Student: An arginine stands out on the helical face of our target, tetratricopeptide repeat protein 9C, offering a charged tip and a long, greasy stem. How does a 69-residue minibinder meet it?

The target sequence: MAEQTGAVDQCLLQASSFKSQGNKCYTEHRMRQAVSLYHKALLQLRSLDASLYSPLPGVGPTAVKLNSQQAEELKTLQADCYNNLAACLLQSQPPRYQRVYECSLQVLSLQPENVKALYRAGVSSYHLKDYTNAHHYLSQAASRAPKDGNIKRYVQLTDTALSTFREEEKQRYQGMFG

The starting binder: SEFERQMAGYFAFLEENGGIDPSFRDRLAAIRRASPTDSPEQTLAKLADLKKDIMRQAERVINELALAQ

In silico complex, binder last:
């Protein structure tokens, strides 16, 4: 029990260290290294919440037991790393919208009302031309931060794109039967 | 154990990021089949070799994810 608790805390500390190093690289505009460090943090953290499968015959699955503080720290570190990854990927040239979307969904699985993740899921969906999905996430972001100018702008862009998309679809179907 | 925790984490990470070499599961199965007749030291050596190769793949996948930036 005590030895397992100490190993969990060391794993959390190592992941926090990788995240901090990634943040430093991010502020220094070294995005490739930042992305690498956030993934190293996530790899460390994955050992704490993976389904345990023993590789040895006769040794049963080993469940990792986390107290409530450790479980909350794990969730926070994971969400922070995925959020930071999404920020890096959005600044790529060109932006990696599919990856931004996937990272944002990981944040939302952990923190369903995280405004940054709702925003980035919406923005990435918009640029992937999935306008109904973009509207779904941007509406939630707008509900939580109604005065945010960036959210308002993307809501307007999405509404315009939805109107245009639906009009084009209507004309295509009318032409199909015409 | 610590080894088992780390291995579960590597497998989960690699499966999620599309990088797990299918031979790793075959090697693990072979180690499991040999374990009752192998000494504990032989089993641990085989597991250490497998872990080293899995760690190398994880590092390659992380580098690829970063380079795709």
């Amino acid at each position: 029990m005590a030895e397992q608790t100490g190993a969990v805390d060391q794993c959390l500390l190592q992941a926090s260290s990788f995240k901090s190093q990634g943040n430093k690289c991010y502020t220094e505009h070294r995005m490739r290294q930042a992305v690498s460090l956030y993934h190293k943090a996530l790899l460390q953290l994955r050992s704490l919440d993976a389904s345990l499968y023993s590789p040895l015959p006769g040794v049963g699955p080993t469940a990792v037991k986390l107290n409530s503080q450790q479980a909350e720290e794990l969730k926070t570190l994971q969400a922070d790393c995925y959020n930071n990854l999404a920020a890096c990927l959005l600044q790529s040239q060109p932006p990696r919208y599919q990856r931004v979307y996937e990272c944002s969904l990981q944040v939302l699985s952990l923190q369903p009302e995280n405004v940054k993740a709702l925003y980035r899921a919406g923005v990435s969906s918009y640029h992937l031309k999935d306008y109904t999905n973009a509207h779904h996430y941007l509406s939630q972001a707008a509900s939580r931060a109604p005065k945010d100018g960036n959210i308002k702008r993307y809501v307007q862009l999405t509404d315009t794109a939805l109107s245009t998309f639906r009009e084009e679809e209507k004309q295509r179907y009318q032409g199909m039967f015409g | 154990s610590e080894f088992e925790r780390q291995m579960a984490g590597y497998f989960a990470f690699l499966e999620e990021n599309g990088g797990i070499d299918p031979s790793f599961r075959d090697r693990l199965a072979a180690i499991r089949r040999a374990s009752p007749t192998d000494s504990p030291e032989q089993t641990l050596a085989k597991l250490a070799d497998l872990k080293k190769d899995i760690m190398r793949q994880a590092e390659r996948v992380i580098n690829e994810l970063a380079l795709a930036q």

Tutor: Every structure and effect here comes from computational modelling, and none is confirmed by experiment. That arginine, target R46, forms a salt bridge with binder E16. Also on the binder's first helix, Y10 and F13 rest against target L43. On its third helix, I62 lies across target S36, H39 and K40, while the terminal Q69 reaches target M31, R32, C88 and S92.

Student: Take A to N at position 8, A to L at 12 and L to W at 67. Do these replacements cost any predicted binding?

Tutor: No cost; predicted binding holds about level. N8 hydrogen-bonds to target S54 and T62, L12 adds target P55, and W67 settles against target R32. But binder Q69 loses target M31 and C88, perhaps offsetting the gains. The start remains our reference, the best design so far.

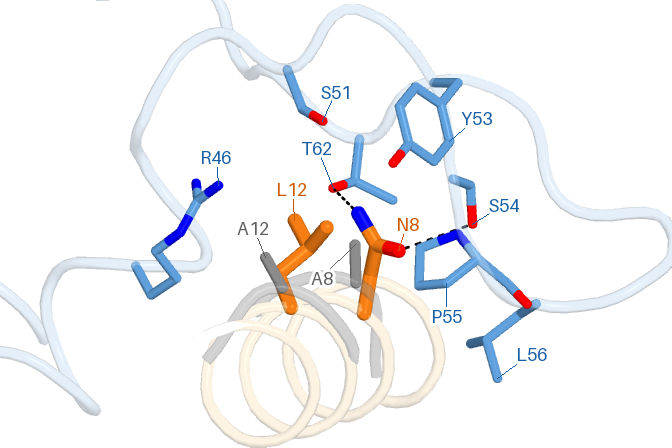
A to N at 8 and A to L at 12 near target R46, S54, P55 and T62, with old side chains gray, new ones orange and target residues blue. Throughout, dashed lines are the polar contacts of just the one model drawn; the text follows the consensus of the predictions, so the two can differ.

Student: Compare the reference with M to I at position 7, E to Q at 16 and L to A at 67. Which is predicted to bind more tightly?

Tutor: The variant, which becomes the reference. Q16 trades the salt bridge for hydrogen bonds to target R46 and Y82, plausibly because an amide can both accept and donate. Binder F13 gains target H39 and R46, and binder F11 gains target P55. Positions 7 and 67 make little contact, though no replacement can be credited alone.

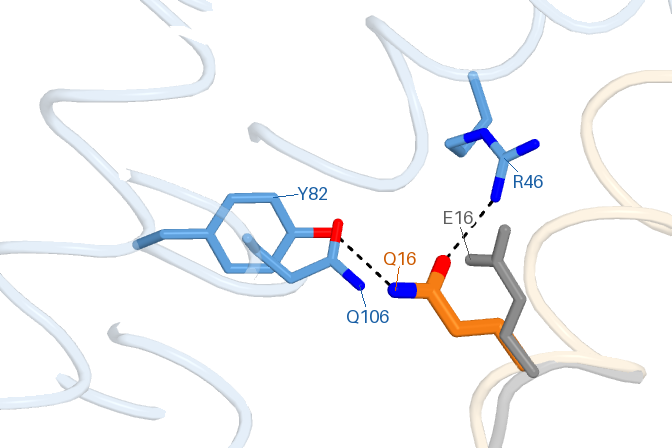
E to Q at 16, with target R46, Y82 and Q106.

Student: Is modelled binding impaired by Y to H at position 10, F to E at 11 and I to A at 62?

Tutor: Yes, severely; the model finds no dependable binding arrangement. Y10 covered target L43, F11 met target P55, and I62 spanned target S36, H39 and K40. Smaller or more polar side chains probably strip away too much nonpolar surface.

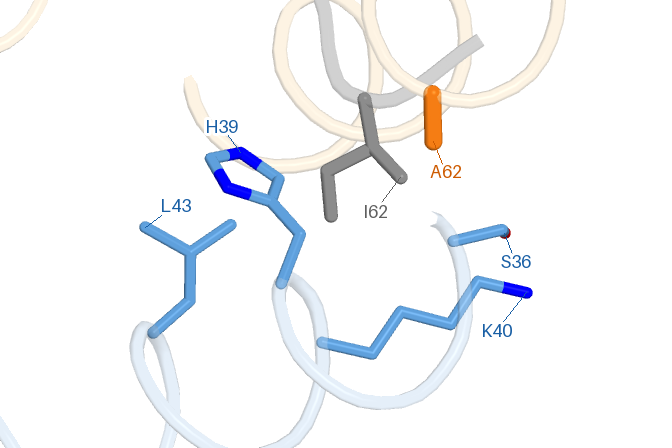
I to A at 62, with target S36, H39, K40 and L43.

Student: Classify Y to W at position 10 with Q to E at 69: enhancing, neutral or detrimental for predicted affinity?

Tutor: Strongly detrimental, leaving the binder's placement uncertain. Tryptophan may be too bulky beside target L43. Q69 hydrogen-bonded to the backbone of target C88, and glutamate lacks the amide's donor group. Either could be responsible.

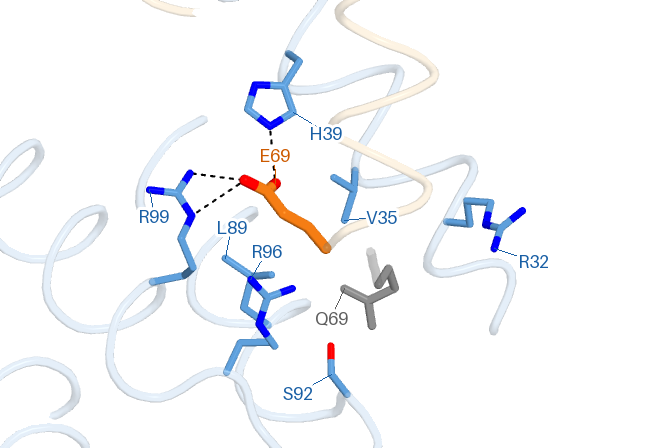
Q to E at 69, with target R32, V35, S92 and R96.

Student: Do we sacrifice predicted binding with F to M at position 13, L to Y at 28 and I to L at 62?

Tutor: Yes, a great deal, and no trustworthy complex emerges. F13 lay against target H39, L43 and R46, and L28, on the second helix, against target loop residues P55 and L56. Methionine lacks the flat ring and leucine branches differently from isoleucine, so shape may matter as well as greasiness.

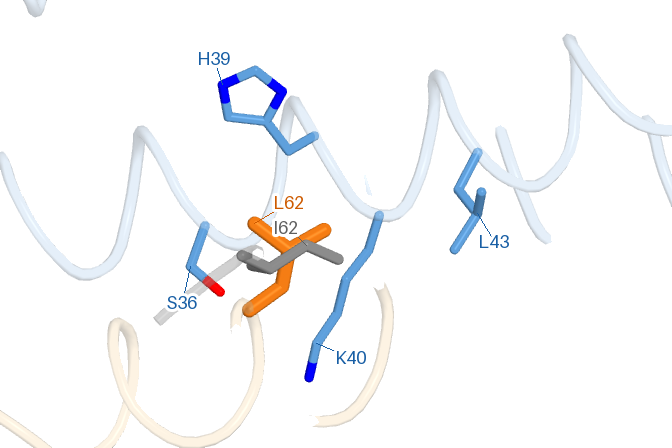
I to L at 62, with target S36, H39, K40 and L43.

Student: Which should bind more tightly, the reference or a variant with L to E at position 28, I to V at 62 and A to F at 66?

Tutor: The reference, by far; the variant cannot be placed reliably. A66 sat close against target R32, V35 and S36, where a ring may not fit. Valine also shortens the side chain at 62, and glutamate brings charge to a nonpolar loop contact.

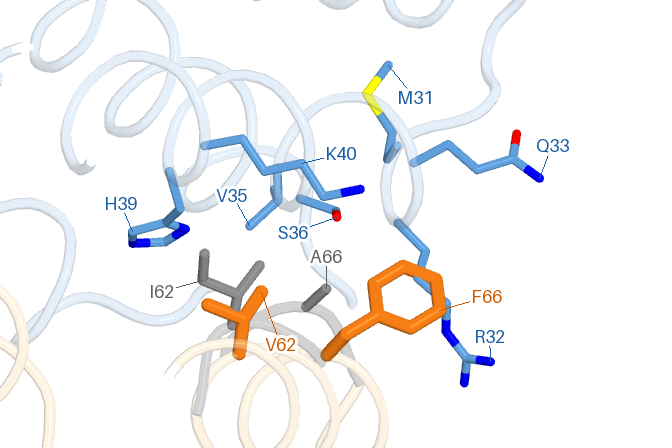
A to F at 66 and I to V at 62, overlaid on the reference's pose, with target R32, V35, S36 and H39.

Student: Does predicted binding suffer from R to M at position 25, I to A at 62 and L to F at 65?

Tutor: Yes, badly, with no convincing docked structure. R25 only grazed the target loop, whereas I62 and L65 both leaned on target H39. Shrinking one while enlarging the other probably spoils their shared fit.

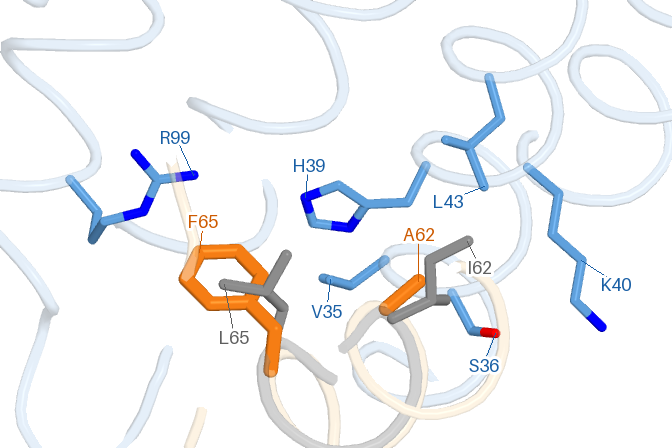
I to A at 62 and L to F at 65, with target S36, H39, K40 and L43.

Student: How would you class the computed effect of F to G at position 13, N to R at 17 and A to G at 66?

Tutor: Very detrimental; the binding position becomes unclear. N17 hardly reached target H39, but the glycines remove F13's ring from target L43 and A66's methyl from target S36. Glycine also tends to loosen helices.

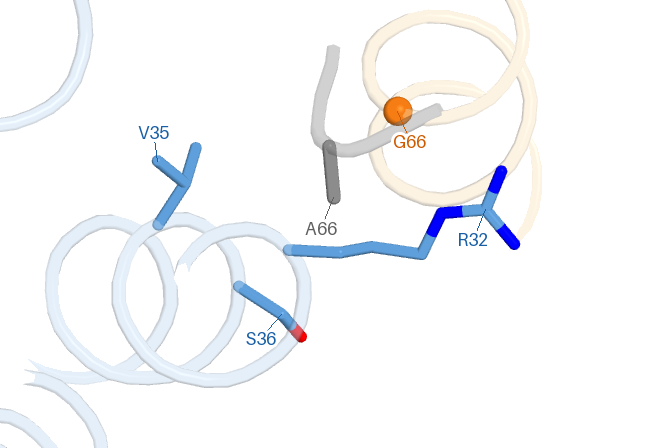
A to G at 66, overlaid on the reference's pose, with target R32, V35 and S36.

Student: Is there a predicted price for F to T at position 13, L to I at 28 and Q to E at 69?

Tutor: Yes, a steep one, without a credible bound structure. Threonine probably cannot cover target H39, L43 and R46 as the ring did. Glutamate again removes the amide beside target C88, and isoleucine reshapes the loop contact, so the blame stays unassigned.

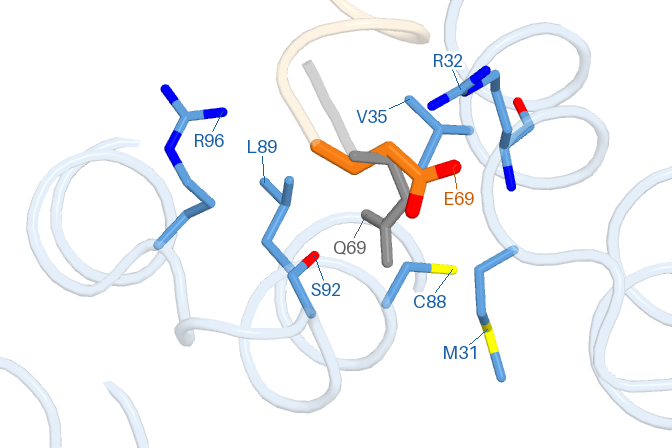
Q to E at 69, with target M31, R32, V35, C88 and S92.

Student: Set F to L at position 11, A to L at 67 and A to S at 68 against the reference. Which is the tighter predicted binder?

Tutor: Neither; they look about equivalent, so the reference stays. S68 keeps the backbone hydrogen bond to target R96 and adds one to target R99, while L67 merely brushes target R32. Binder positions 11 and 28 let go of the target loop, possibly cancelling that gain.

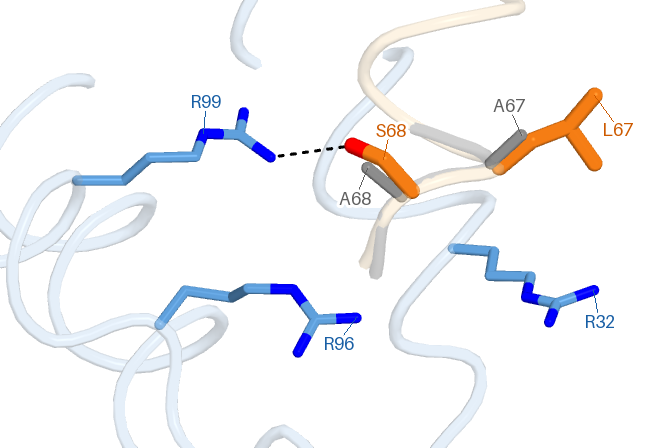
A to S at 68 and A to L at 67, with target R32, R96 and R99.

Student: Would I to L at position 62, A to K at 66 and A to L at 67 impair binding in the model?

Tutor: Yes, greatly, and the model cannot settle on a complex. L67 has just been tolerated, which points toward the other replacements. Leucine may sit poorly over target H39, and lysine puts length and positive charge into the close space beside target R32.

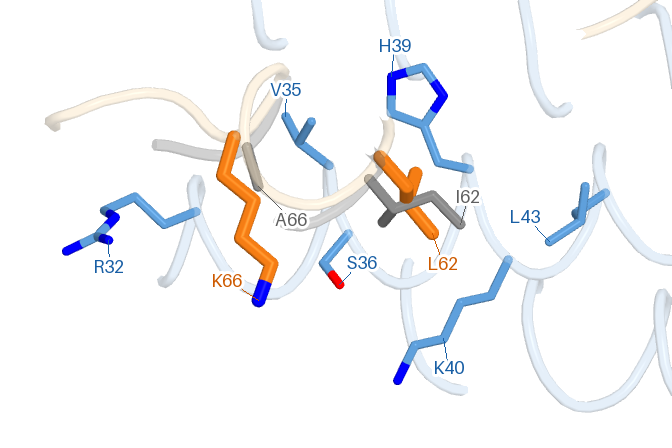
I to L at 62 and A to K at 66, with target R32, V35, S36 and H39.

Student: Enhancing, neutral or detrimental: what is predicted for Q to N at position 6, F to N at 13 and L to S at 28?

Tutor: Heavily detrimental, and the binder docks differently. Position 6 loses a faint touch on target S47, and S28 keeps target L56 but not P55. N13 holds none of the ring's contacts, which seems the likeliest cause.

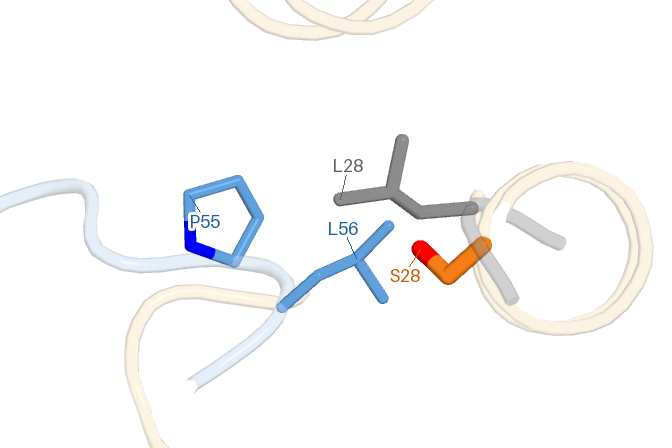
L to S at 28, with target P55 and L56.

Student: Do F to L at position 11, R to H at 25 and L to Y at 28 cost anything in predicted binding?

Tutor: No, predicted binding improves, and this variant becomes the reference. Y28 rests on target L56, which L11 and H25 only skim, and the contacts with target P55 fade. That doesn't explain the gain, but it suggests Y28's earlier setback arose from the accompanying replacements at 13 and 62.

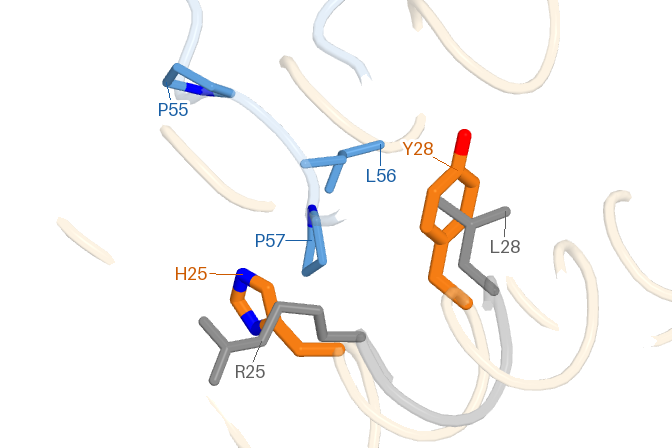
L to Y at 28 and R to H at 25, with target P55, L56 and P57.

Student: Between the reference and Q to K at position 16 plus L to I at 65, which has the stronger computed binding?

Tutor: The reference, by a wide margin. K16 loses the hydrogen bonds to target R46 and Y82 and just grazes target Q106. Unlike glutamate or glutamine, lysine cannot accept a hydrogen bond, and R46 may repel it. I65 also largely withdraws from target H39, as does binder F13.

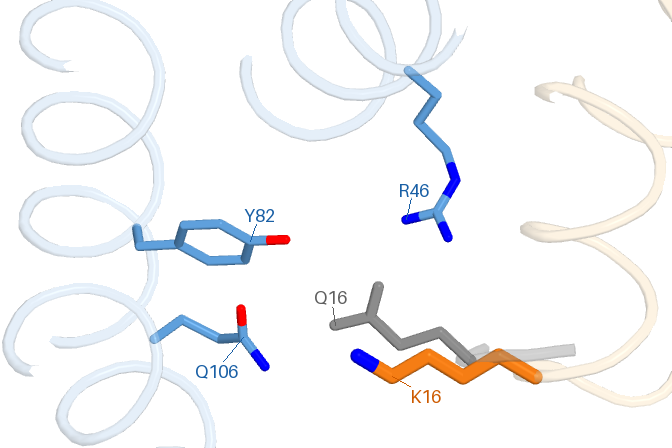
Q to K at 16, with target R46, Y82 and Q106.

Student: Is predicted binding harmed by D to S at position 49 and I to A at 54?

Tutor: Not at all; it's enhanced in the model, making this the reference. Neither third-helix position touches the target steadily, before or after. The binder shifts, bringing its A8 against target A50, S51 and L52 while giving up backbone hydrogen bonds to target R96 and S92. The effect is presumably indirect.

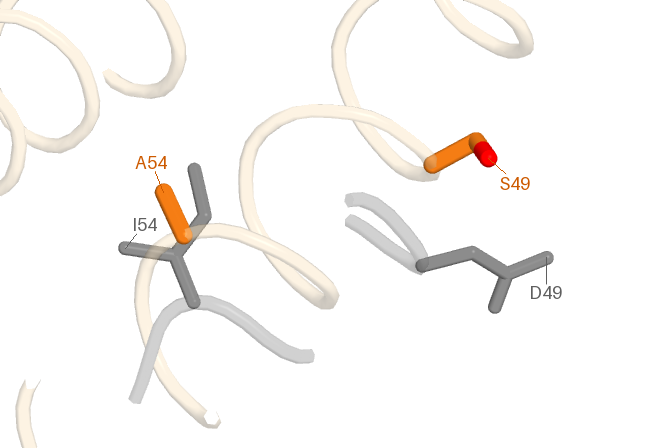
D to S at 49 and I to A at 54, with no target residue near enough to draw.

Student: How does the prediction classify S to T at position 39, in a binder loop, with E to A at 59, on the third helix?

Tutor: Sharply detrimental. These positions also lack steady target contact, yet the binder moves. Its Y28 gains target V59, but its A8 leaves target A50, S51 and L52. Local contacts don't reveal why it moves.

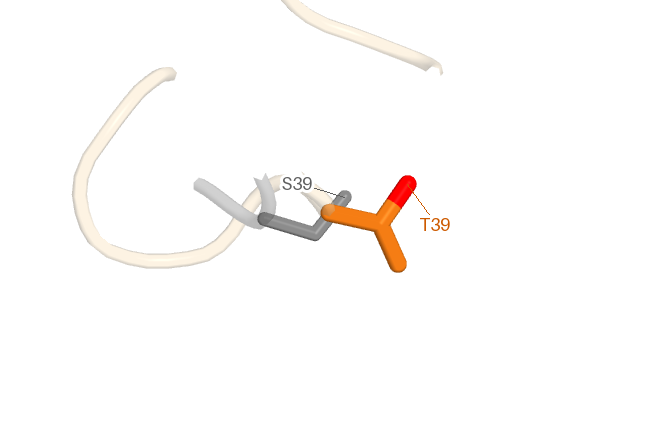
S to T at 39, with no target residue within drawing range.

Student: Is any predicted binding lost through A to L at position 8 and K to A at 52?

Tutor: Yes, it drops. Binder position 52 stays clear of the target. L8 keeps target A50 but swaps S51 and L52 for S54 and P61, while binder R5 loses target S47 and binder Y28 loses target L52. The larger side chain may displace the loop in this arrangement.

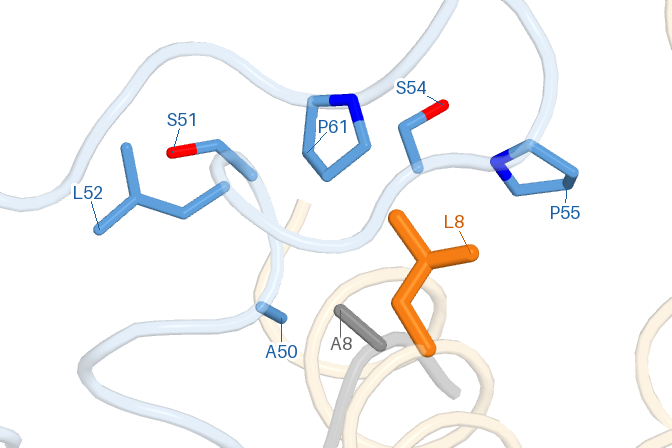
A to L at 8, with target A50, S51, L52, S54 and P61.

Student: Which design is best overall, and what does this target want?

Tutor: The best carries I7, L11, Q16, H25, Y28, S49, A54 and A67. Its interface is modelled confidently, and it is predicted to bind far better than the start.

Its sequence: SEFERQIAGYLAFLEQNGGIDPSFHDRYAAIRRASPTDSPEQTLAKLASLKKDAMRQAERVINELAAAQ

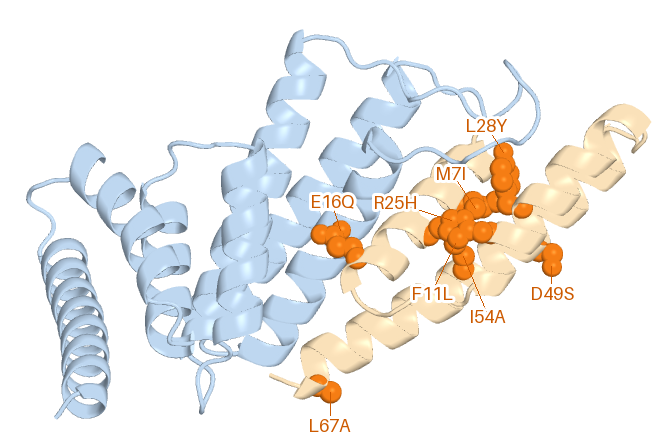
The final complex, with the target pale blue, the binder pale orange and side chains differing from the start as orange spheres.

Tutor: The predictions favor a nonpolar center: binder Y10, F13 and I62 over target L43, with F13, I62 and L65 meeting target H39. Around it, they favor glutamine at 16 for target R46 and Y82, alanine at 66 against target S36, and glutamine at 69 for the backbone of target C88. Along the target's loop, they favor a small residue at 8, with binder I7 and Y28 against target L52 and binder R5 bonding to target S47. Positions 11 and 67 look more forgiving.

Since replacements came in groups, individual preferences are inferences. The predictions argue against losing the ring at 13, reshaping 62, putting bulk or glycine at 66, and placing positive charge at 16 or negative charge at 69. They also favor caution away from the interface, where replacements can reposition the whole binder.